# Mutating a nanobody against a Legionella phage-related protein

The target was a phage-related protein from Legionella: MYLRKILTAVFYRKPNGIEPVRAWLKLLSKSDKKIIGEDIREVEYHWPIGMPKVKYLDKKLWEVRSDVTENKTARIFFTTDKNNMILLHGLFKKSRKTPPKDLEIAHERKDNALKSGGG

The binder started as this nanobody: EVQLVESGGGLVQPGGSLRLSCVGSGRSLSDYSLGWYRQAPGQEPEFLARIFRSGSTFYADSVKGRFTISRDLAKSTVYLQMDYLKPEDTAVYYCNAFRAGTGSVAWGQGTQVTVSS

This is the structural model for those sequences.
């Protein structure tokens, strides 16, 4: 029996060439990056999955949640396009609800990514 | 690498219950997410349930409410409790271990479950 990736994670790229999630990840400790990377890989192989690991938000927007070190929860927003898991925006959560500004950023990047062919 | 062996399959009447076990050896299961799949003759494998490293679970709609995945890391075992079994549940059941850090996948050899009167 064979298990293969359902999705491949890719970084959303702004018109100026910056990949916000990649840049955000570079700021994190080695331990936190490892935990987040492993959770992303779980989504790649086992999509579709839901709560508590992945939350559907709205209009092809999801977030993957990672309990990292120091009692922090990382949230990475993504969309899917064909076999791609497009990583849009990352933050550490300070409250149960996503701040409205971060949600706006994630939706804007999702719309841009899906208009330009997802990738 | 981890090696997996399923047990607990057999013949059961419709409406009955069965508990499958899957024992891992070679490595601790704590680094793995663990899942159950089944395959009936001539069909594609079907995902049933997964327990992630955190302990959280996810179920296919076809078995939600009837099947329960659990684990005992001290015994290196993952379980599938199957309740209110139907003839459609007849299949070979496989456990699966996925190590996200490496992408490593292990499968057991399977255990037959037959639901028939």
């Amino acid at each position: 029996m064979y298990l293969r990736k359902i999705l491949t994670a890719v970084f959303y790229r702004k018109p100026n060439g910056i990949e916000p999630v990649r840049a955000w990840l570079k700021l994190l400790s080695k331990s936190d990056k490892k935990i987040i990377g492993e959770d992303i890989r779980e989504v790649e192989y086992h999509w579709p999955i839901g709560m508590p690991k992945v939350k559907y938000l709205d209009k092809k927007l999801w977030e993957v949640r990672s309990d990292v070190t120091e009692n922090k929860t990382a949230r990475i927003f993504f969309t899917t396009d064909k076999n791609n898991m497009i990583l849009l925006h990352g933050l550490f959560k300070k409250s149960r609800k996503t701040p409205p500004k971060d949600l706006e950023i994630a939706h804007e990047r999702k719309d841009n990514a899906l208009k330009s062919g997802g990738g | 690498e981890v090696q997996l062996v399923e047990s607990g399959g057999g013949l059961v009447q419709p409406g009955g219950s069965l508990r499958l076990s899957c024992v891992g050896s070679g490595r601790s299961l704590s680094d793995y997410s663990l899942g159950w799949y089944r395959q009936a003759p001539g069909q594609e494998p079907e995902f049933l349930a997964r327990i992630f490293r955190s302990g959280s679970t996810f179920y296919a709609d076809s078995v939600k409410g009837r099947f329960t995945i659990s684990r005992d890391l001290a015994k290196s075992t993952v379980y599938l409790q199957m309740d209110y079994l139907k003839p459609e549940d007849t299949a070979v059941y496989y456990c699966n271990a996925f190590r996200a850090g490496t992408g490593s996948v292990a499968w057991g050899q399977g255990t037959q479950v037959t639901v028939s009167s």

All structures and binding effects described here were computed, and none was measured.

1. The double mutant S56Y, T57H ranked lower than the starting sequence. In the binder's CDR2 loop, Ser56 had rested against target Pro52, while Thr57 had only grazed target Met51 and Pro52. The mutant could not be placed reliably on the target. Crowding by the new rings was plausible, but neither mutation was tested alone.

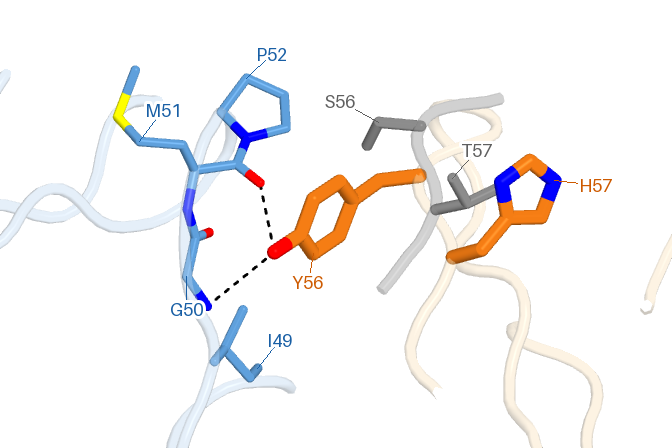
S56Y and T57H near target Met51 and Pro52, with old side chains in gray, new ones in orange and target residues in blue. These views use one predicted model apiece and draw its polar contacts as dashes; a bond that most other predictions lack is treated as absent in the text.

2. With G101N, in CDR3, computed binding went down. The binder's Gly101 had made only glancing contact with target Glu38, and no dependable model of the asparagine mutant emerged. So faint a contact did not explain the loss.

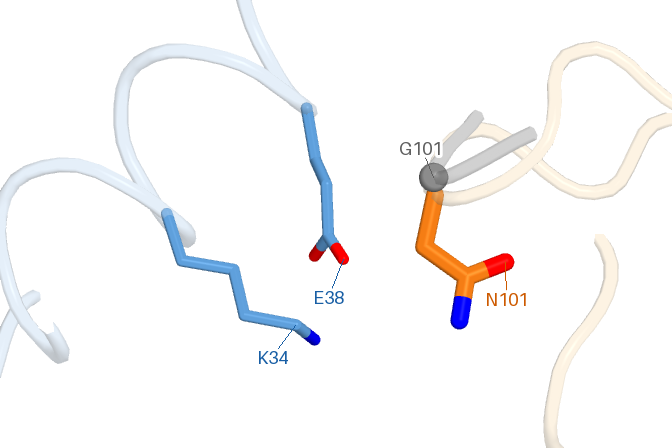
G101N beside target Lys34 and Glu38.

3. Combining R50P and F52Y in CDR2 was predicted to be severely damaging. The binder's Arg50 had lain against target His46 and hydrogen-bonded to it, and Phe52 had covered target Glu42 and Ile49. The mutant's position was uncertain. Proline cannot supply arginine's hydrogen bond and restricts the backbone, although tyrosine's added hydroxyl might also have interfered.

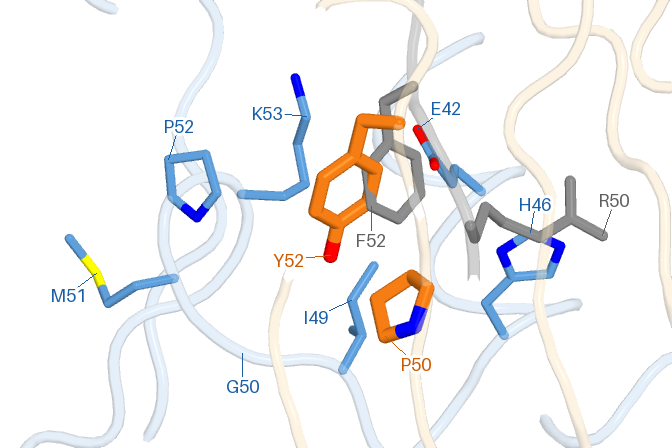
R50P and F52Y with target Glu42, His46 and Ile49.

4. S56D raised predicted affinity, and this mutant became the parent sequence, the base for further mutations. Like the serine before it, the binder's Asp56 sat against target Pro52. Its negative charge may have suited nearby target Lys53, but no salt bridge appeared, so the reason remained unclear.

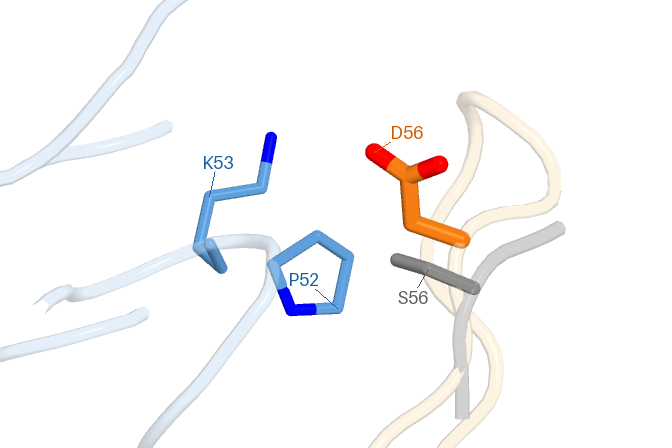
S56D next to target Pro52 and Lys53.

5. Predicted affinity fell sharply when F58I and G103S were added to the new parent sequence. Phe58 in CDR2 had leaned on target Ile49 and Gly50, and Gly103 in CDR3 had just reached target Arg41. Without a trustworthy model of the mutant complex, the contacts could not account for the drop.

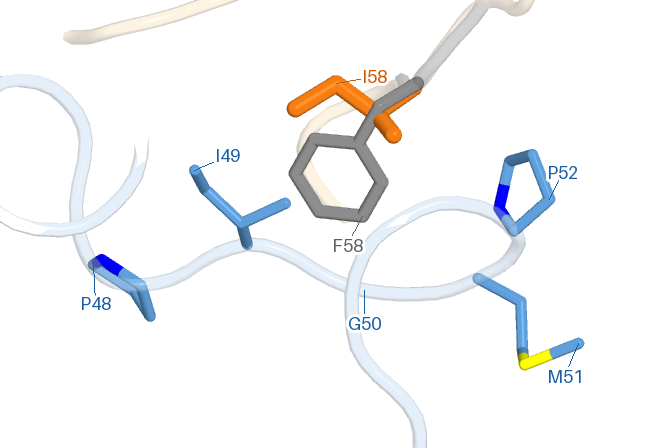
F58I beside the target stretch from Pro48 to Pro52.

6. The pairing of T57S with F58I was predicted to be advantageous, and both mutations joined the parent sequence. The binder's Ser57 brushed target Met51 and Pro52, as threonine had. Ile58 gave up target Gly50 but kept a hydrophobic contact with target Ile49. F58I had now appeared in both a loss and a gain, a reminder that a double mutant cannot reveal either mutation's separate effect.

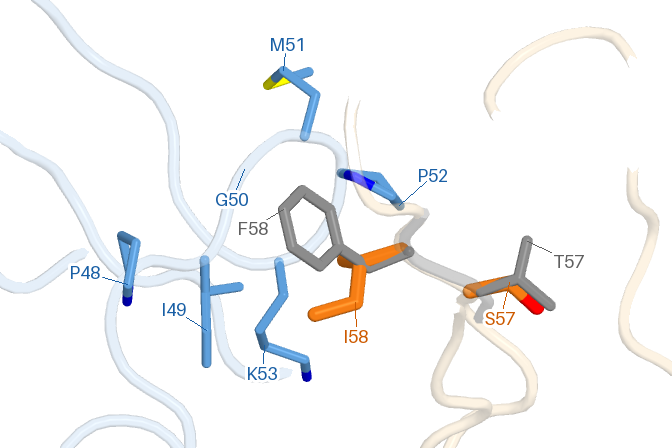
T57S and F58I with target Ile49, Gly50, Met51 and Pro52.

7. The mutant carrying S57A and F98L ranked far lower than the parent sequence. The binder's Ser57 had been peripheral, whereas Phe98 in CDR3 had nestled among target Leu3, Arg41, Glu42, Tyr45 and His46. No reliable complex was obtained, but a smaller, nonaromatic leucine probably filled that site less well.

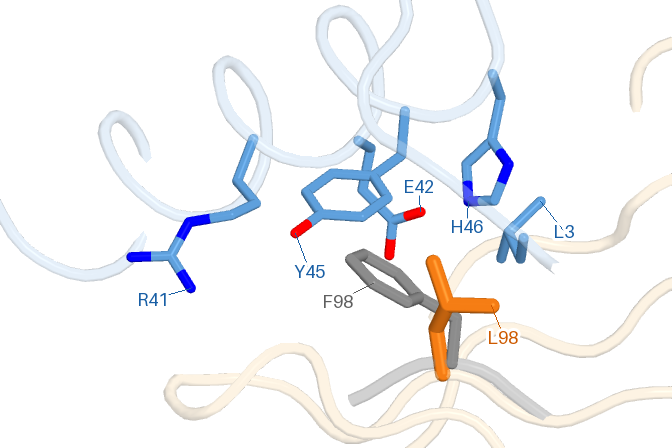
F98L, overlaid on the earlier design's pose, among target Leu3, Arg41, Glu42, Tyr45 and His46.

8. S54T together with F98Y sent computed binding steeply down. Ser54 in CDR2 had scarcely met target Lys53, so the centrally placed Phe98 of the binder was the likelier source of the loss. Tyrosine keeps the ring but adds a hydroxyl that needs room and a polar partner. The mutant's placement was too doubtful to show whether it found either.

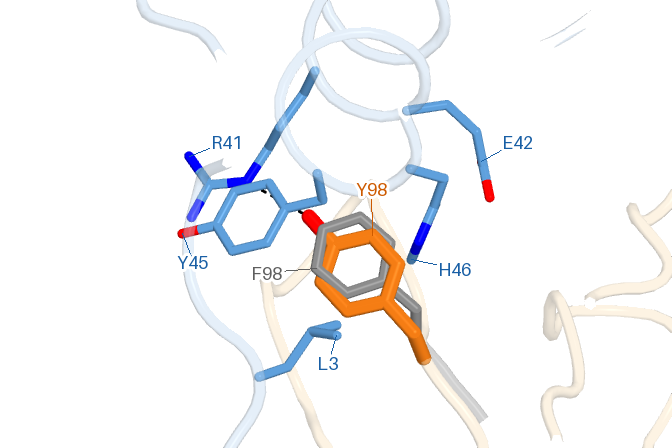
F98Y surrounded by target Leu3, Arg41, Glu42, Tyr45 and His46.

9. With F98Y and G103D, predicted affinity was again much lower. An aspartate replacing the binder's Gly103 could in principle have paired with neighboring target Arg41, but there was no credible model to show it. Two large losses sharing F98Y strengthened the suspicion that the hydroxyl was unwelcome.

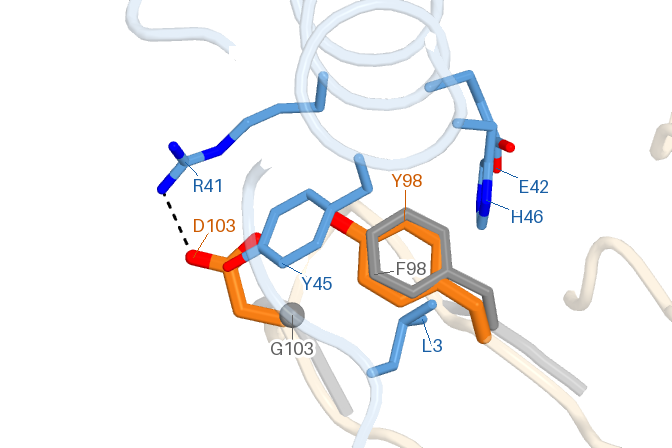
F98Y and G103D near target Arg41, Glu42, Tyr45 and His46.

10. Computed binding went up with D56V and V105T, and both were carried forward. The binder's Asp56 had lain close to target Asp67, another negative charge. Valine removed that likely repulsion and kept the contact with target Pro52, whose nonpolar ring suits a hydrophobic neighbor. In CDR3, Thr105 met target Leu3 just as the similarly shaped valine had. Either mutation could have contributed.

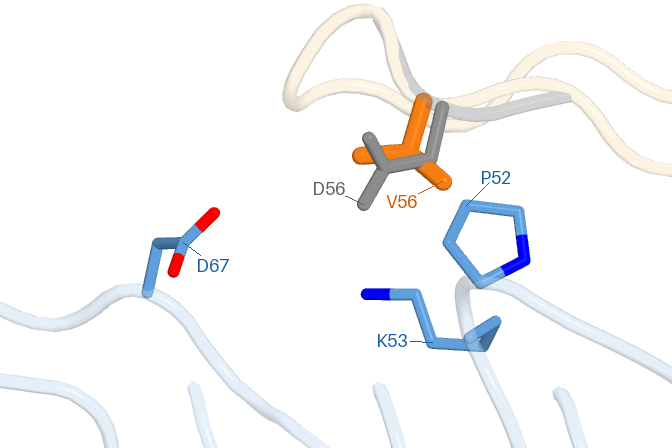
D56V with target Pro52, Lys53 and Asp67.

11. R53T plus F98L was predicted to be highly damaging. Arg53 in CDR2 had formed a salt bridge with target Glu38, despite sitting near the positive charge of target Lys34. Threonine could not preserve that bridge, and leucine removed the binder's central aromatic ring. Both losses may have mattered, though the mutant's arrangement on the target was unresolved.

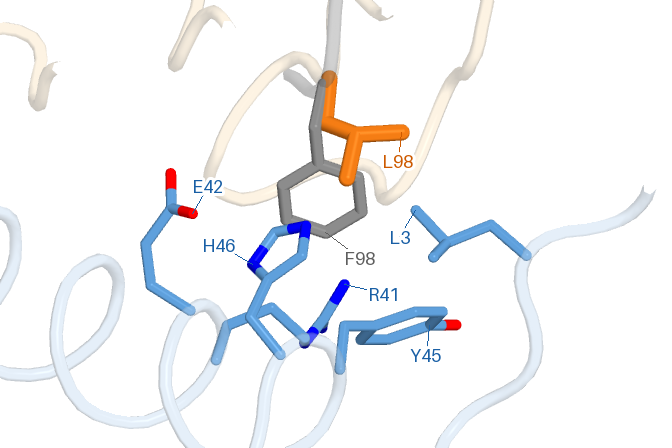
F98L, superimposed on the earlier design's pose, with target Leu3, Arg41, Tyr45 and His46.

12. Changing the same positions to give R53Y and F98M also made predicted affinity fall a long way, with no convincing complex. Tyrosine has no positive charge to offer target Glu38. Methionine is hydrophobic but flexible, and perhaps could not reproduce the fit of a flat ring against target Tyr45 and His46.

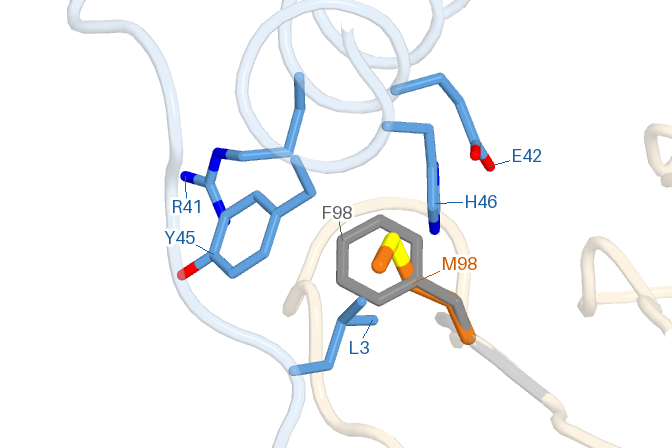
F98M, laid over the earlier design's pose, near target Arg41, Glu42, Tyr45 and His46.

13. The F98L, G101W mutant ranked far lower and could not be positioned with confidence. Tryptophan added considerable bulk where the binder's Gly101 had skimmed target Glu38. Still, every mutant lacking Phe98 had suffered heavily whatever its second mutation, which made that residue the simplest common explanation.

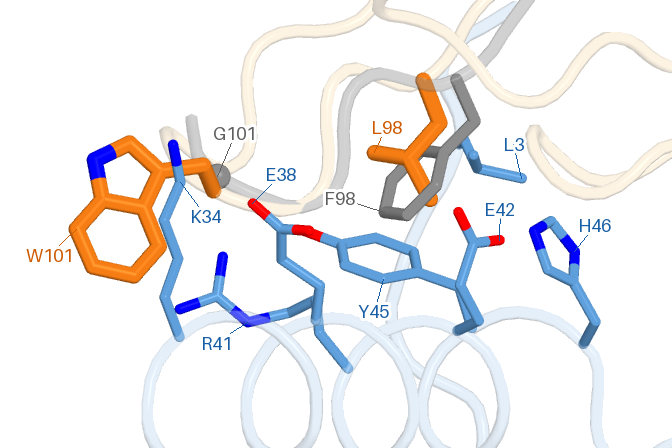
F98L and G101W with target Lys34, Glu38, Arg41 and Tyr45.

14. Predicted affinity was lower with S57N and T105V. The binder's Asn57 stayed marginally in touch with target Pro52 but no longer with Met51, while the restored Val105 still met target Leu3. The result was compatible with a preference for threonine at 105, although the asparagine could equally have been responsible.

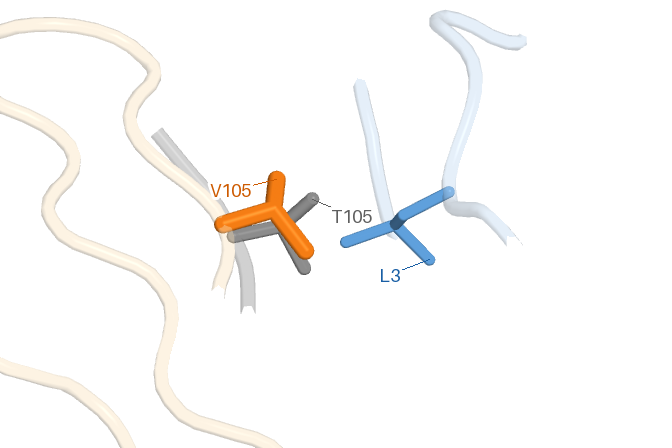
T105V beside target Leu3.

15. F52Y combined with A100K brought computed binding down drastically. The binder's Phe52 had contacted target Glu42, Ile49 and Lys53. Ala100 in CDR3 had fitted against target Glu38, Arg41 and Glu42, with its backbone hydrogen-bonded to Arg41. A long, positive lysine may have crowded or repelled that arginine, but the new structure was uncertain, and F52Y had featured in a large loss before.

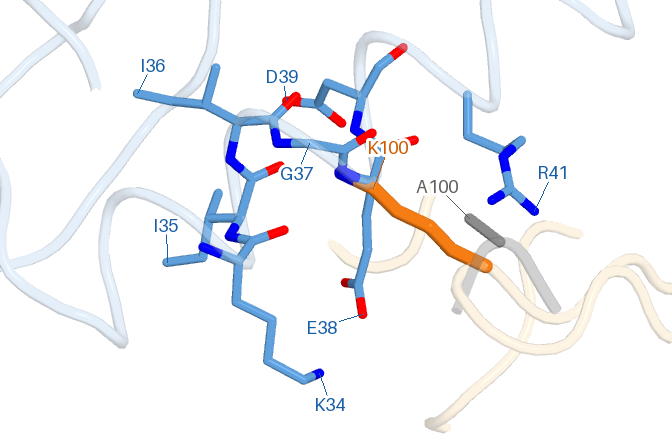
A100K, overlaid on the earlier design's pose, near target Lys34, Glu38 and Arg41.

16. The mutations V56L and I58V were together predicted to be damaging. The binder's Leu56 remained against target Pro52, and Val58 kept target Ile49 while also reaching target Lys53. These contacts offered no clear reason for the decline, though each side chain's exact size may have mattered.

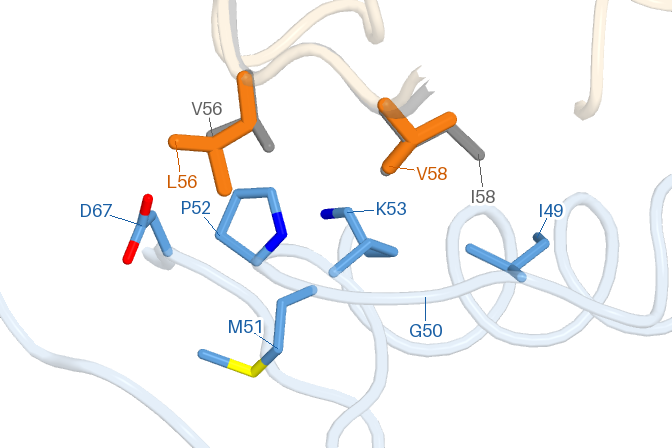
V56L and I58V with target Ile49, Pro52, Lys53 and Asp67.

17. G103S alone was predicted to be tolerated, ranking about level with the parent sequence, which was retained. Where glycine had hardly reached target Arg41, the binder's Ser103 hydrogen-bonded to it and settled against target Tyr45. New contacts need not bring a net gain, possibly because polar groups must shed water to make them.

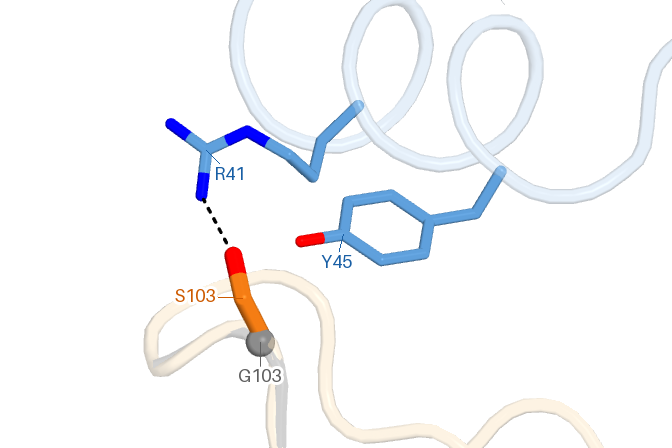
G103S beside target Arg41 and Tyr45.

18. When G101N and G103S were made together, predicted affinity rose, and this mutant became the parent sequence. The binder's Ser103 again engaged target Arg41 and Tyr45, while Asn101, like glycine, only grazed target Glu38. Elsewhere, binder Arg50 lost its hydrogen bond to target His46. G103S alone had been neutral and G101N had hurt the starting sequence, so the asparagine's benefit apparently depended on context, in a way the contacts did not reveal.

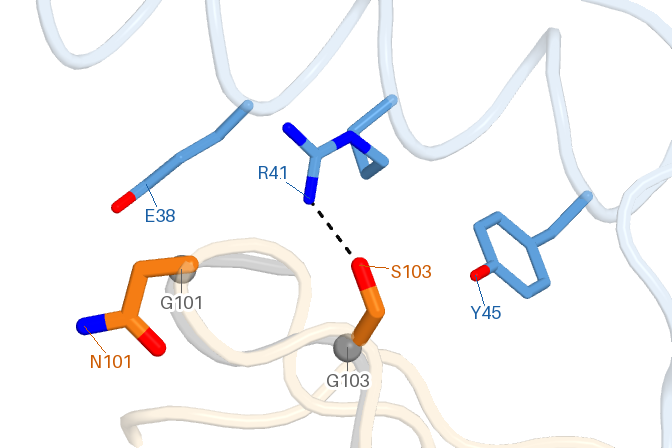
G101N and G103S with target Glu38, Arg41 and Tyr45.

19. A100Y made predicted affinity much lower. The binder's Tyr100 kept alanine's contacts with target Glu38 and Arg41 and added Lys34, but its backbone no longer hydrogen-bonded to Arg41. Binder Arg50 regained its bond to target His46, and binder Arg53 pressed against target Glu38, yet these gains did not compensate. The large ring may have displaced CDR3 from its close fit against the target helix.

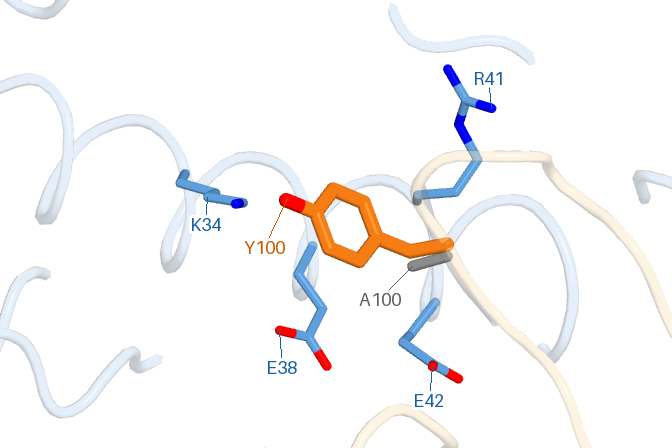
A100Y among target Lys34, Glu38, Arg41 and Glu42.

The best design overall was mutant 18: EVQLVESGGGLVQPGGSLRLSCVGSGRSLSDYSLGWYRQAPGQEPEFLARIFRSGVSIYADSVKGRFTISRDLAKSTVYLQMDYLKPEDTAVYYCNAFRANTSSTAWGQGTQVTVSS

It differed from the start by S56V, T57S, F58I, G101N, G103S and V105T. It ranked far higher than the starting sequence, and its interface was predicted with moderate confidence.

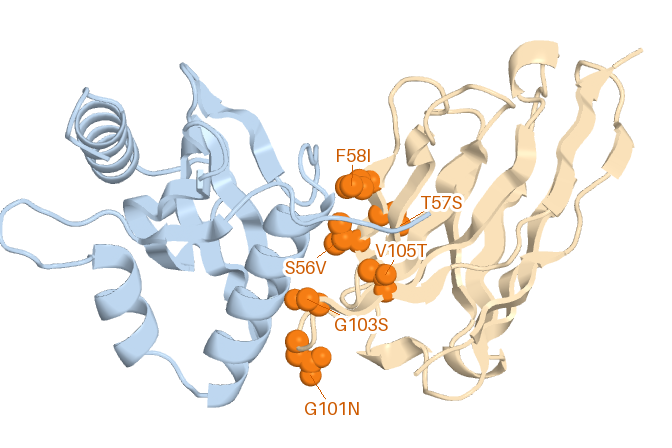
The whole final complex, with the target in pale blue, the binder in pale orange and side chains that differ from the start as orange spheres.

Against the target's helical face from Glu38 to His46, the predictions favored a binder with phenylalanine at 98 and a small residue, alanine, at 100, whose backbone could bond to target Arg41. Around them, binder Arg53 paired with target Glu38, binder Ser33 hydrogen-bonded to target Glu42, binder Arg50 lay against target His46, and binder Phe52 spanned target Glu42, Ile49 and Lys53. A small hydrogen-bonding serine at 103 was favored when accompanied by Asn101.

Along the target loop, the preferred binder offered compact hydrophobic side chains, Val56 for target Pro52 and Ile58 for target Ile49, with Ser57 between them. At the target's N-terminus, binder Thr105 met Leu3, and framework residues Pro45, Tyr94 and Trp107, which were never varied, held Met1.

The predictions argued against bulk at binder position 100 and against replacing Phe98, even with tyrosine, although Phe98 was only ever changed alongside another residue. More tentatively, they disfavored proline at 50, tyrosine at 52, the loss of Arg53, and leucine or tyrosine at 56.